Client: How does the starting design, an 86-residue minibinder, sit on its target, a DUF3310 domain-containing protein from an unclassified Sourvirus?

Target: MSEPDHDPVNHPRHYTAHPSGVEAIEVTRLLPFDIGNAVKYVWRADLKNGTQDYDKALWYLDDALAFMPGPDPRPQAFLMTYLSLGQLTRLLAKVVDHEPKPDHRIFYRHIAAGDIVRARVLVESIVGDPDA

Starting design: MEEKLSKLTIKELALIIVVLIREEGNFSKANEYAKKLAEISWDNDDIFEVTKEQKEKYMKDPEKARKEVIKIAKEHGLDELEEIFQ

Consultant: Every structure and effect here comes from computation, not measurement. The binder's Ile17, Ala34, Leu37 and Thr51 surround the target's Phe33. Binder helix 4 lays Phe48, Thr51, Lys52, Lys55 and Met59 along a target face bearing Trp59, Tyr60 and Phe67. In a binder loop, Trp42 rests among target Tyr15, Ala24, Ile25, Thr28 and Lys40, while Asp43 and Asp45 pair with target Arg44 and Lys48. Binder Arg22 forms salt bridges to target Asp34 and Asp63, the latter shared with binder Lys55.

Client: What does I47Y do in helix 4?

Consultant: Predicted affinity is about the same, so the start remains the running best. Ile47 only grazes target Lys40, Tyr41 and Tyr60, whereas tyrosine reaches target Asn37 and hydrogen-bonds to it. Binder Trp42 and Asn31 lose some packing, which may cancel that benefit.

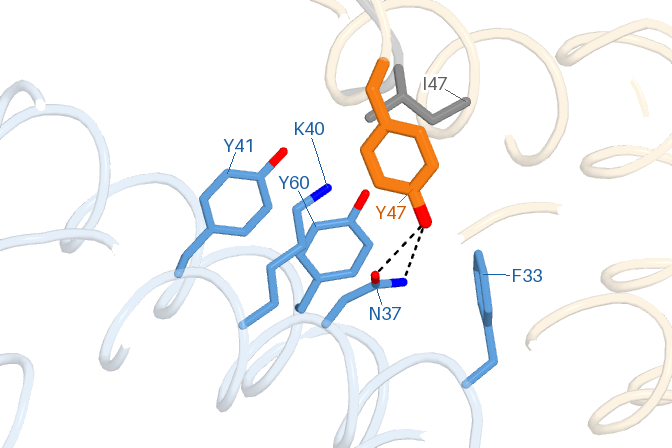
I47Y near target Asn37, Lys40, Tyr41 and Tyr60, with the old side chain gray, the new one orange and target residues blue. Throughout, dashed lines are the polar contacts of just the one model drawn; only those that persist from model to model count as bonds in the text.

Client: And D45L with F48W?

Consultant: Predicted affinity is lower, and the variant is dropped. Leucine cannot keep Asp45's salt bridges, and tryptophan may be too large for Phe48's place against target Lys56, Trp59 and Tyr60. The pose is unreliable, so both explanations are tentative.

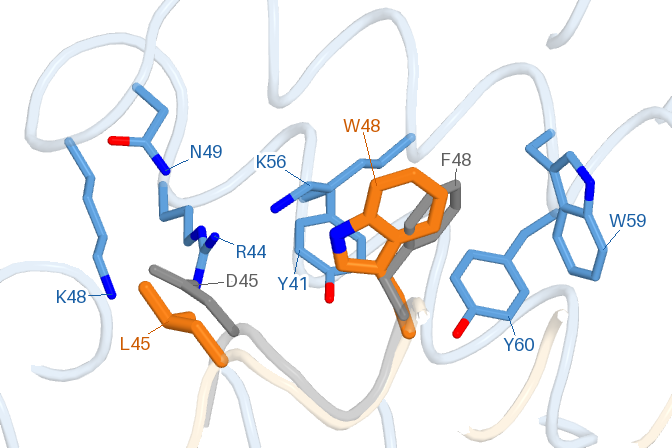
D45L and F48W laid onto the earlier pose, near target Arg44, Lys48, Trp59 and Tyr60.

Client: What about T51A?

Consultant: It lowers predicted affinity and is not kept. Thr51 touches target Phe33, Trp59 and Tyr60, and hydrogen-bonds to Tyr60. Alanine offers less bulk and no hydroxyl, though the uncertain placement hides which matters.

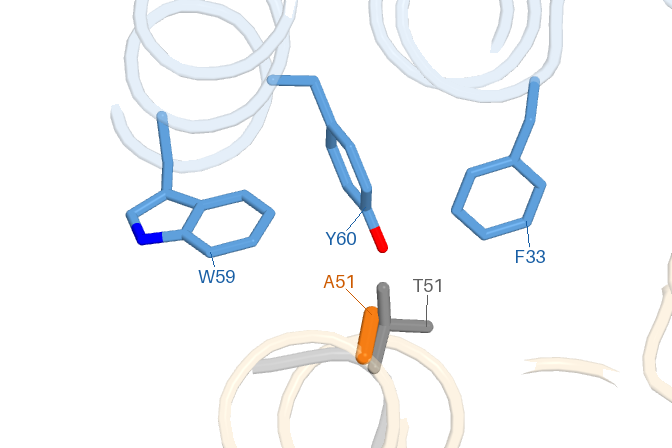
T51A with target Phe33, Trp59 and Tyr60.

Client: How does F48K fare?

Consultant: Predicted affinity is lower, so Phe48 stays. No dependable pose emerges, but a flexible, charged chain is plausibly a poor substitute for a ring against target Trp59 and Tyr60, especially beside the target's positive Lys56.

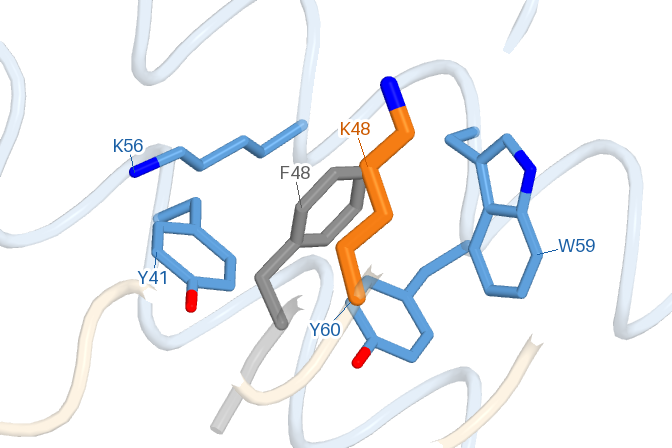
F48K with target Tyr41, Lys56, Trp59 and Tyr60.

Client: Suppose helix 3 takes A34L and S41N?

Consultant: The pair gives lower predicted affinity and is set aside. Ala34 lies against target Phe33, and Ser41 just brushes target Lys40. Leucine might crowd Phe33, but with two substitutions and a doubtful pose, the cause is unresolved.

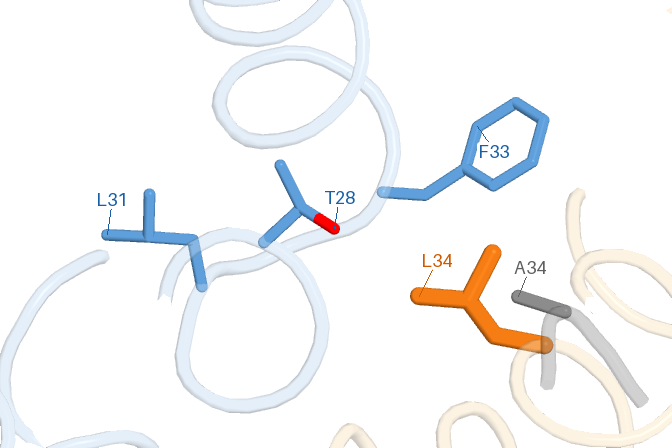
A34L with target Thr28, Leu31 and Phe33.

Client: What happens with D45S in the loop?

Consultant: Predicted affinity is lower, and the start still stands. Serine lacks the charge that pairs Asp45 with target Arg44 and Lys48. The variant cannot be placed reliably, but the result suggests that this basic patch favors an acid.

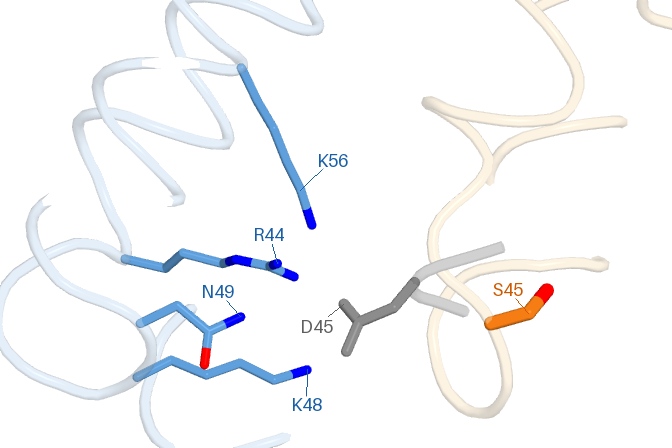
D45S laid onto the earlier pose, near target Arg44 and Lys48.

Client: And A38W, in helix 3?

Consultant: Predicted affinity is much higher, making this the running best. Ala38 makes no consistent contact, while tryptophan spreads across target Thr28, Phe33, Gly36 and Asn37 and hydrogen-bonds to Asn37. Glycine has no side chain, which probably leaves room for the broad ring. Filling that space apparently outweighs the loss of binder Phe27's and Asn31's contacts with target Thr81 and Leu83, and of Asp43's hydrogen bond to target His14.

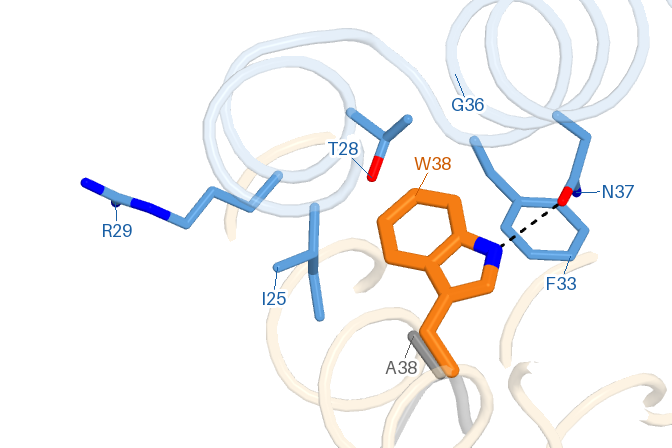
A38W with target Thr28, Phe33, Gly36 and Asn37.

Client: On that design, what do I17W and N31E do?

Consultant: They leave predicted affinity essentially unchanged and are not adopted. Trp17 keeps Ile17's contact with target Phe33 and adds Asp34. Glu31 meets target Pro32 and hydrogen-bonds to the backbone of Phe33, where Asn31 uses that of Leu31. However, binder Trp38 loses its hydrogen bond and Thr51 leaves Phe33, so gains and losses may balance.

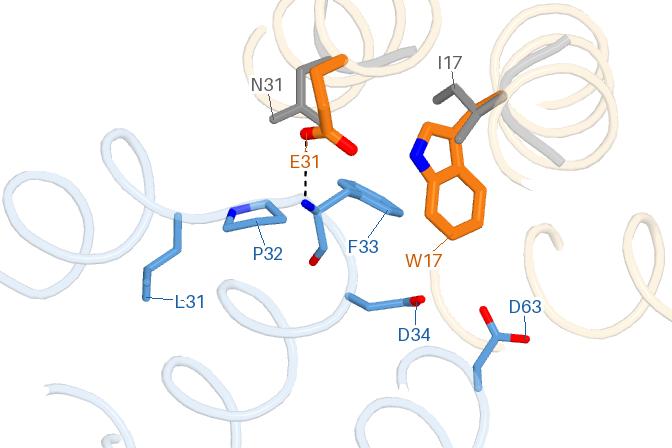
I17W and N31E near target Leu31, Pro32, Phe33 and Asp34, with the old binder laid onto the new pose.

Client: What about I17P?

Consultant: Predicted affinity is far lower, so Ile17 is retained. Its contact with target Phe33 disappears, although binder Trp38 picks up Arg29 on the target. Proline also lacks the backbone hydrogen that helices use for bonding, so it may distort helix 2.

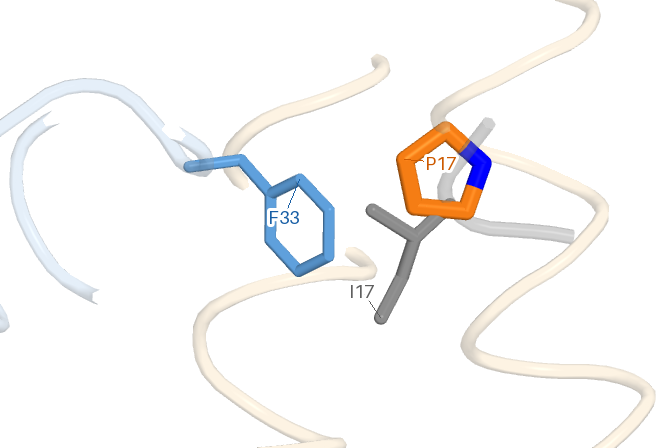
I17P beside target Phe33.

Client: How do W38L and D45E turn out?

Consultant: Predicted affinity is much lower, and neither is kept. Leu38 only skims the target surface that Trp38 covers, losing the Phe33 contact and the Asn37 hydrogen bond. Glu45 pairs with target Lys48 but not Arg44. Given tryptophan's earlier effect, its removal is the likelier cause, though not isolated here.

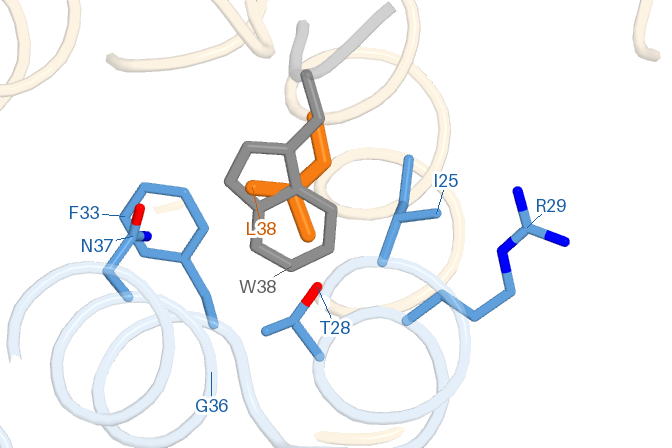
W38L with target Thr28, Phe33, Gly36 and Asn37.

Client: And A34M together with D43A?

Consultant: This variant is discarded, with far lower predicted affinity. Met34 touches target Pro32 as well as Phe33, but binder Trp38 loses Phe33, suggesting competition for space. Ala43 meets target Pro12 in place of Asp43's faint contacts with His14 and Tyr15, and removes a negative charge near the basic patch. Either could contribute.

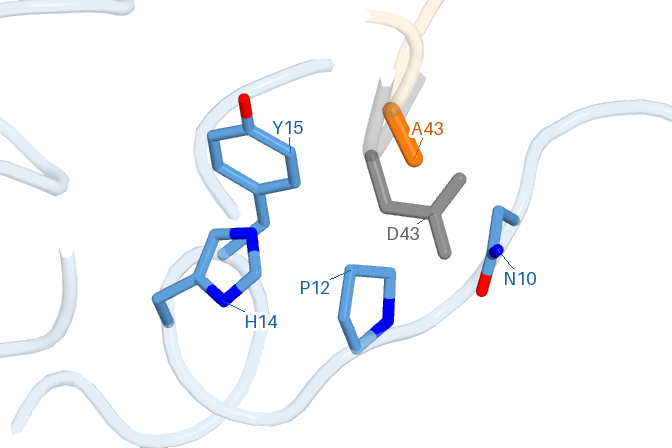
D43A with target Pro12, His14 and Tyr15.

Client: What does T51A do with Trp38 present?

Consultant: Again predicted affinity is lower, so Thr51 stays. Alanine retains contact with target Tyr60 but loses Phe33, Trp59 and the hydrogen bond. It seems too short to span these rings.

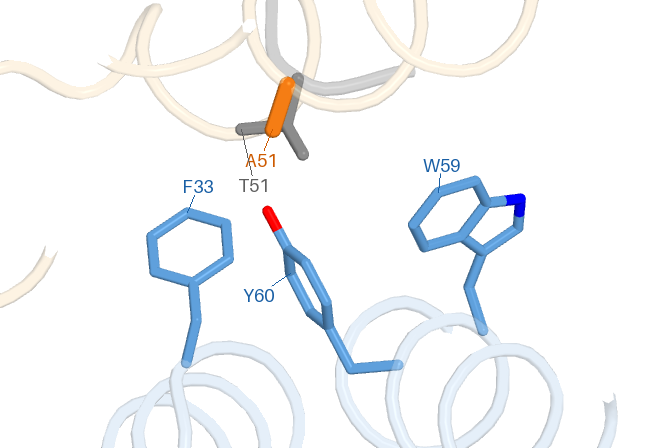
T51A with target Phe33, Trp59 and Tyr60.

Client: What comes of W42L with F48Q?

Consultant: Much lower predicted affinity, leaving the running best unchanged. Two aromatic groups go at once: Trp42 from the patch around target Tyr15 and Ile25, and Phe48 from Trp59 and Tyr60. Lost packing is a reasonable guess, but the pose is too uncertain to confirm it.

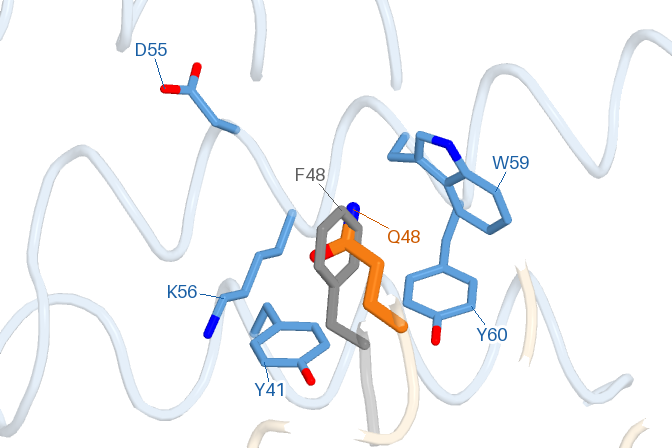
F48Q with target Tyr41, Lys56, Trp59 and Tyr60.

Client: How about V18F and T51V?

Consultant: Predicted affinity is higher, and both enter the running best. Phe18 lightly touches target Phe33 and Asp63, where Val18 has no lasting contact. Val51, shaped like threonine, keeps target Phe33, Trp59 and Tyr60 without the hydrogen bond, suggesting that bulk matters more than the hydroxyl. The gain comes despite binder Asp45 losing target Arg44, and cannot be assigned to either substitution alone.

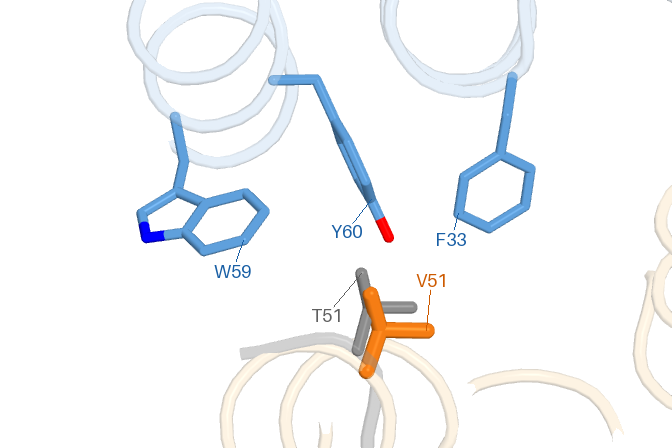
T51V with target Phe33, Trp59 and Tyr60.

Client: From there, what do I47Y and V51A give?

Consultant: Predicted affinity is lower, so they are not carried forward. Tyr47 again hydrogen-bonds to target Asn37 and also rests against Tyr41. Ala51 loses target Phe33 and Trp59 and hardly reaches Tyr60. Since I47Y alone is neutral earlier and Ala51 is repeatedly unfavorable, alanine is the probable cause.

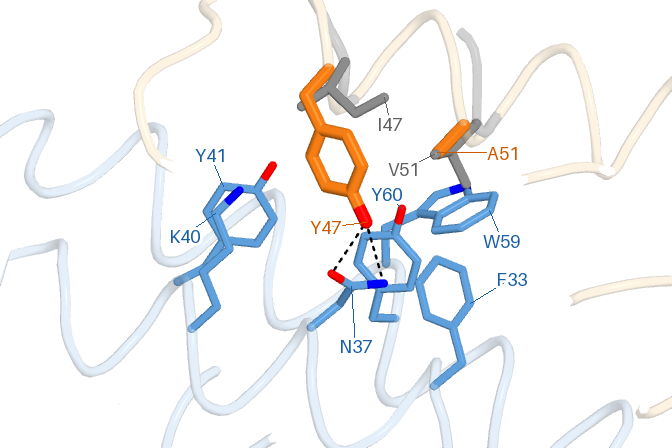
I47Y and V51A with target Phe33, Asn37, Tyr41, Trp59 and Tyr60.

Client: And W42K with D43T?

Consultant: Predicted affinity is far lower, and the loop stays as it is. Of Trp42's target partners, lysine keeps only Tyr15, and the backbone hydrogen bonds to Tyr15 and Lys40 vanish. Thr43 loses Asp43's contacts with target Pro12 and His14. Together they seem to loosen the loop's hold, while making it more positive beside basic target residues.

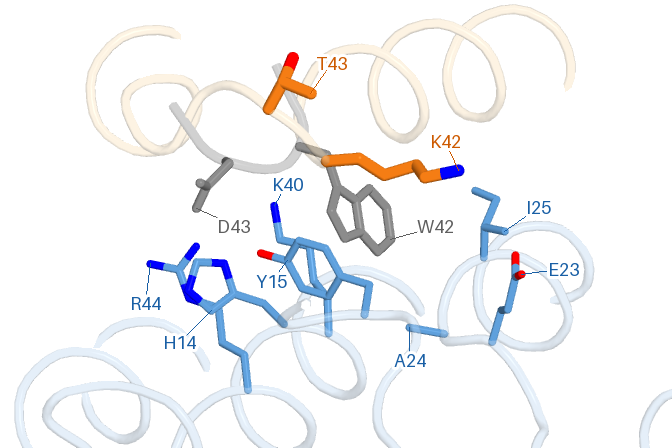
W42K and D43T with target His14, Tyr15, Ala24, Ile25 and Lys40.

Client: What do I47V and K55R change?

Consultant: They give higher predicted affinity, and this becomes the running best. Val47, like isoleucine, only grazes target Lys40 and Tyr41. Arg55 keeps lysine's contact with target Trp59 and salt bridge to Asp63, and adds Phe67, while binder Trp42 loses target Thr28. Arginine's flat, charged tip suits an acid flanked by rings, so it may drive the gain, though the substitutions are not separated.

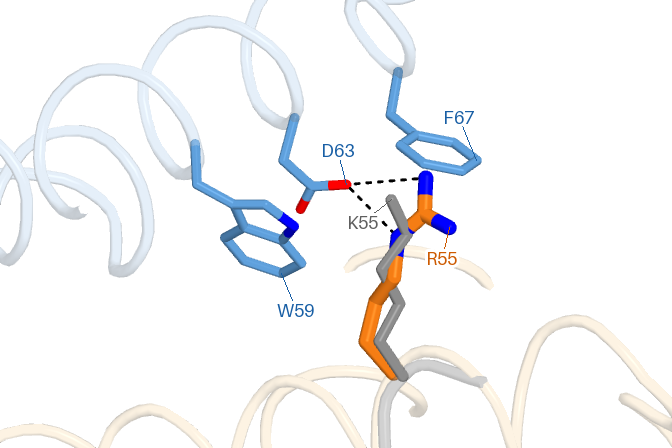
K55R with target Trp59, Asp63 and Phe67.

Client: What about W42F and D43E?

Consultant: Predicted affinity is lower, so neither is adopted. Phe42 still touches target Tyr15, Ala24 and Ile25, but loses Lys40 and the backbone hydrogen bonds to Tyr15, Lys40 and Arg44. Glu43 gives up target Pro12, while binder Phe48 gains target Tyr41. Preserving a ring and a charge apparently does not preserve the loop's fit.

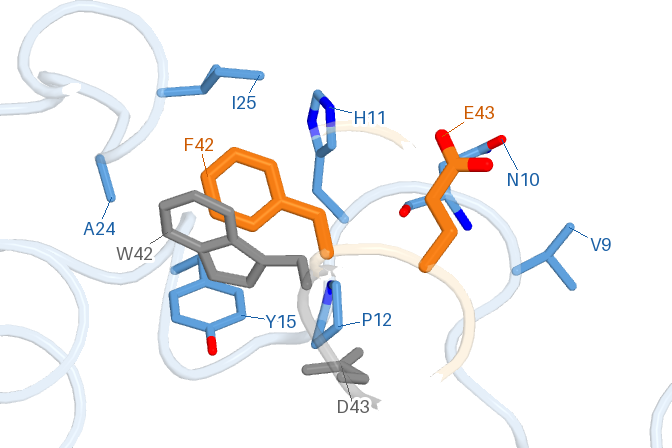
W42F and D43E with target Pro12, Tyr15, Ala24 and Ile25.

Client: Which design is best overall?

Consultant: The one carrying V18F, A38W, I47V, T51V and K55R. Its predicted affinity is much higher than the start's, and its interface is modelled with confidence.

Final design: MEEKLSKLTIKELALIIFVLIREEGNFSKANEYAKKLWEISWDNDDVFEVVKEQREKYMKDPEKARKEVIKIAKEHGLDELEEIFQ

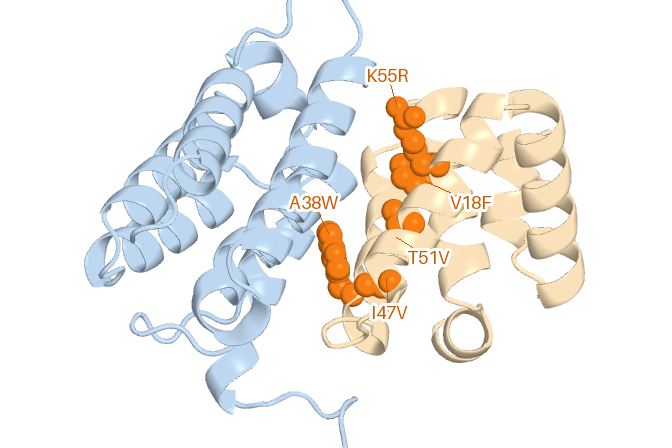
The whole final complex, with the target pale blue, the binder pale orange and side chains that differ from the start as orange spheres.

Client: What does this target want from a binder?

Consultant: The predictions favor enclosing target Phe33 with hydrophobic binder side chains: Ile17, Phe18, a small Ala34, Leu37, Val51 and especially Trp38, which also hydrogen-bonds to target Asn37. Along target Trp59 and Tyr60, they favor phenylalanine at binder position 48 and a branched side chain at 51. Binder Arg22 and Arg55 complement target Asp34 and Asp63, and Asp45 complements target Lys48. The binder loop does best with Trp42 against target Tyr15, Ala24 and Ile25, followed by Asp43, although those two are only changed alongside other substitutions. Position 47 appears more tolerant.

In the binder, the predictions disfavor proline at 17, alanine at 51, lysine at 48 and removing the charge at 45. More tentatively, they argue against enlarging 34 or trading either interface tryptophan for something smaller.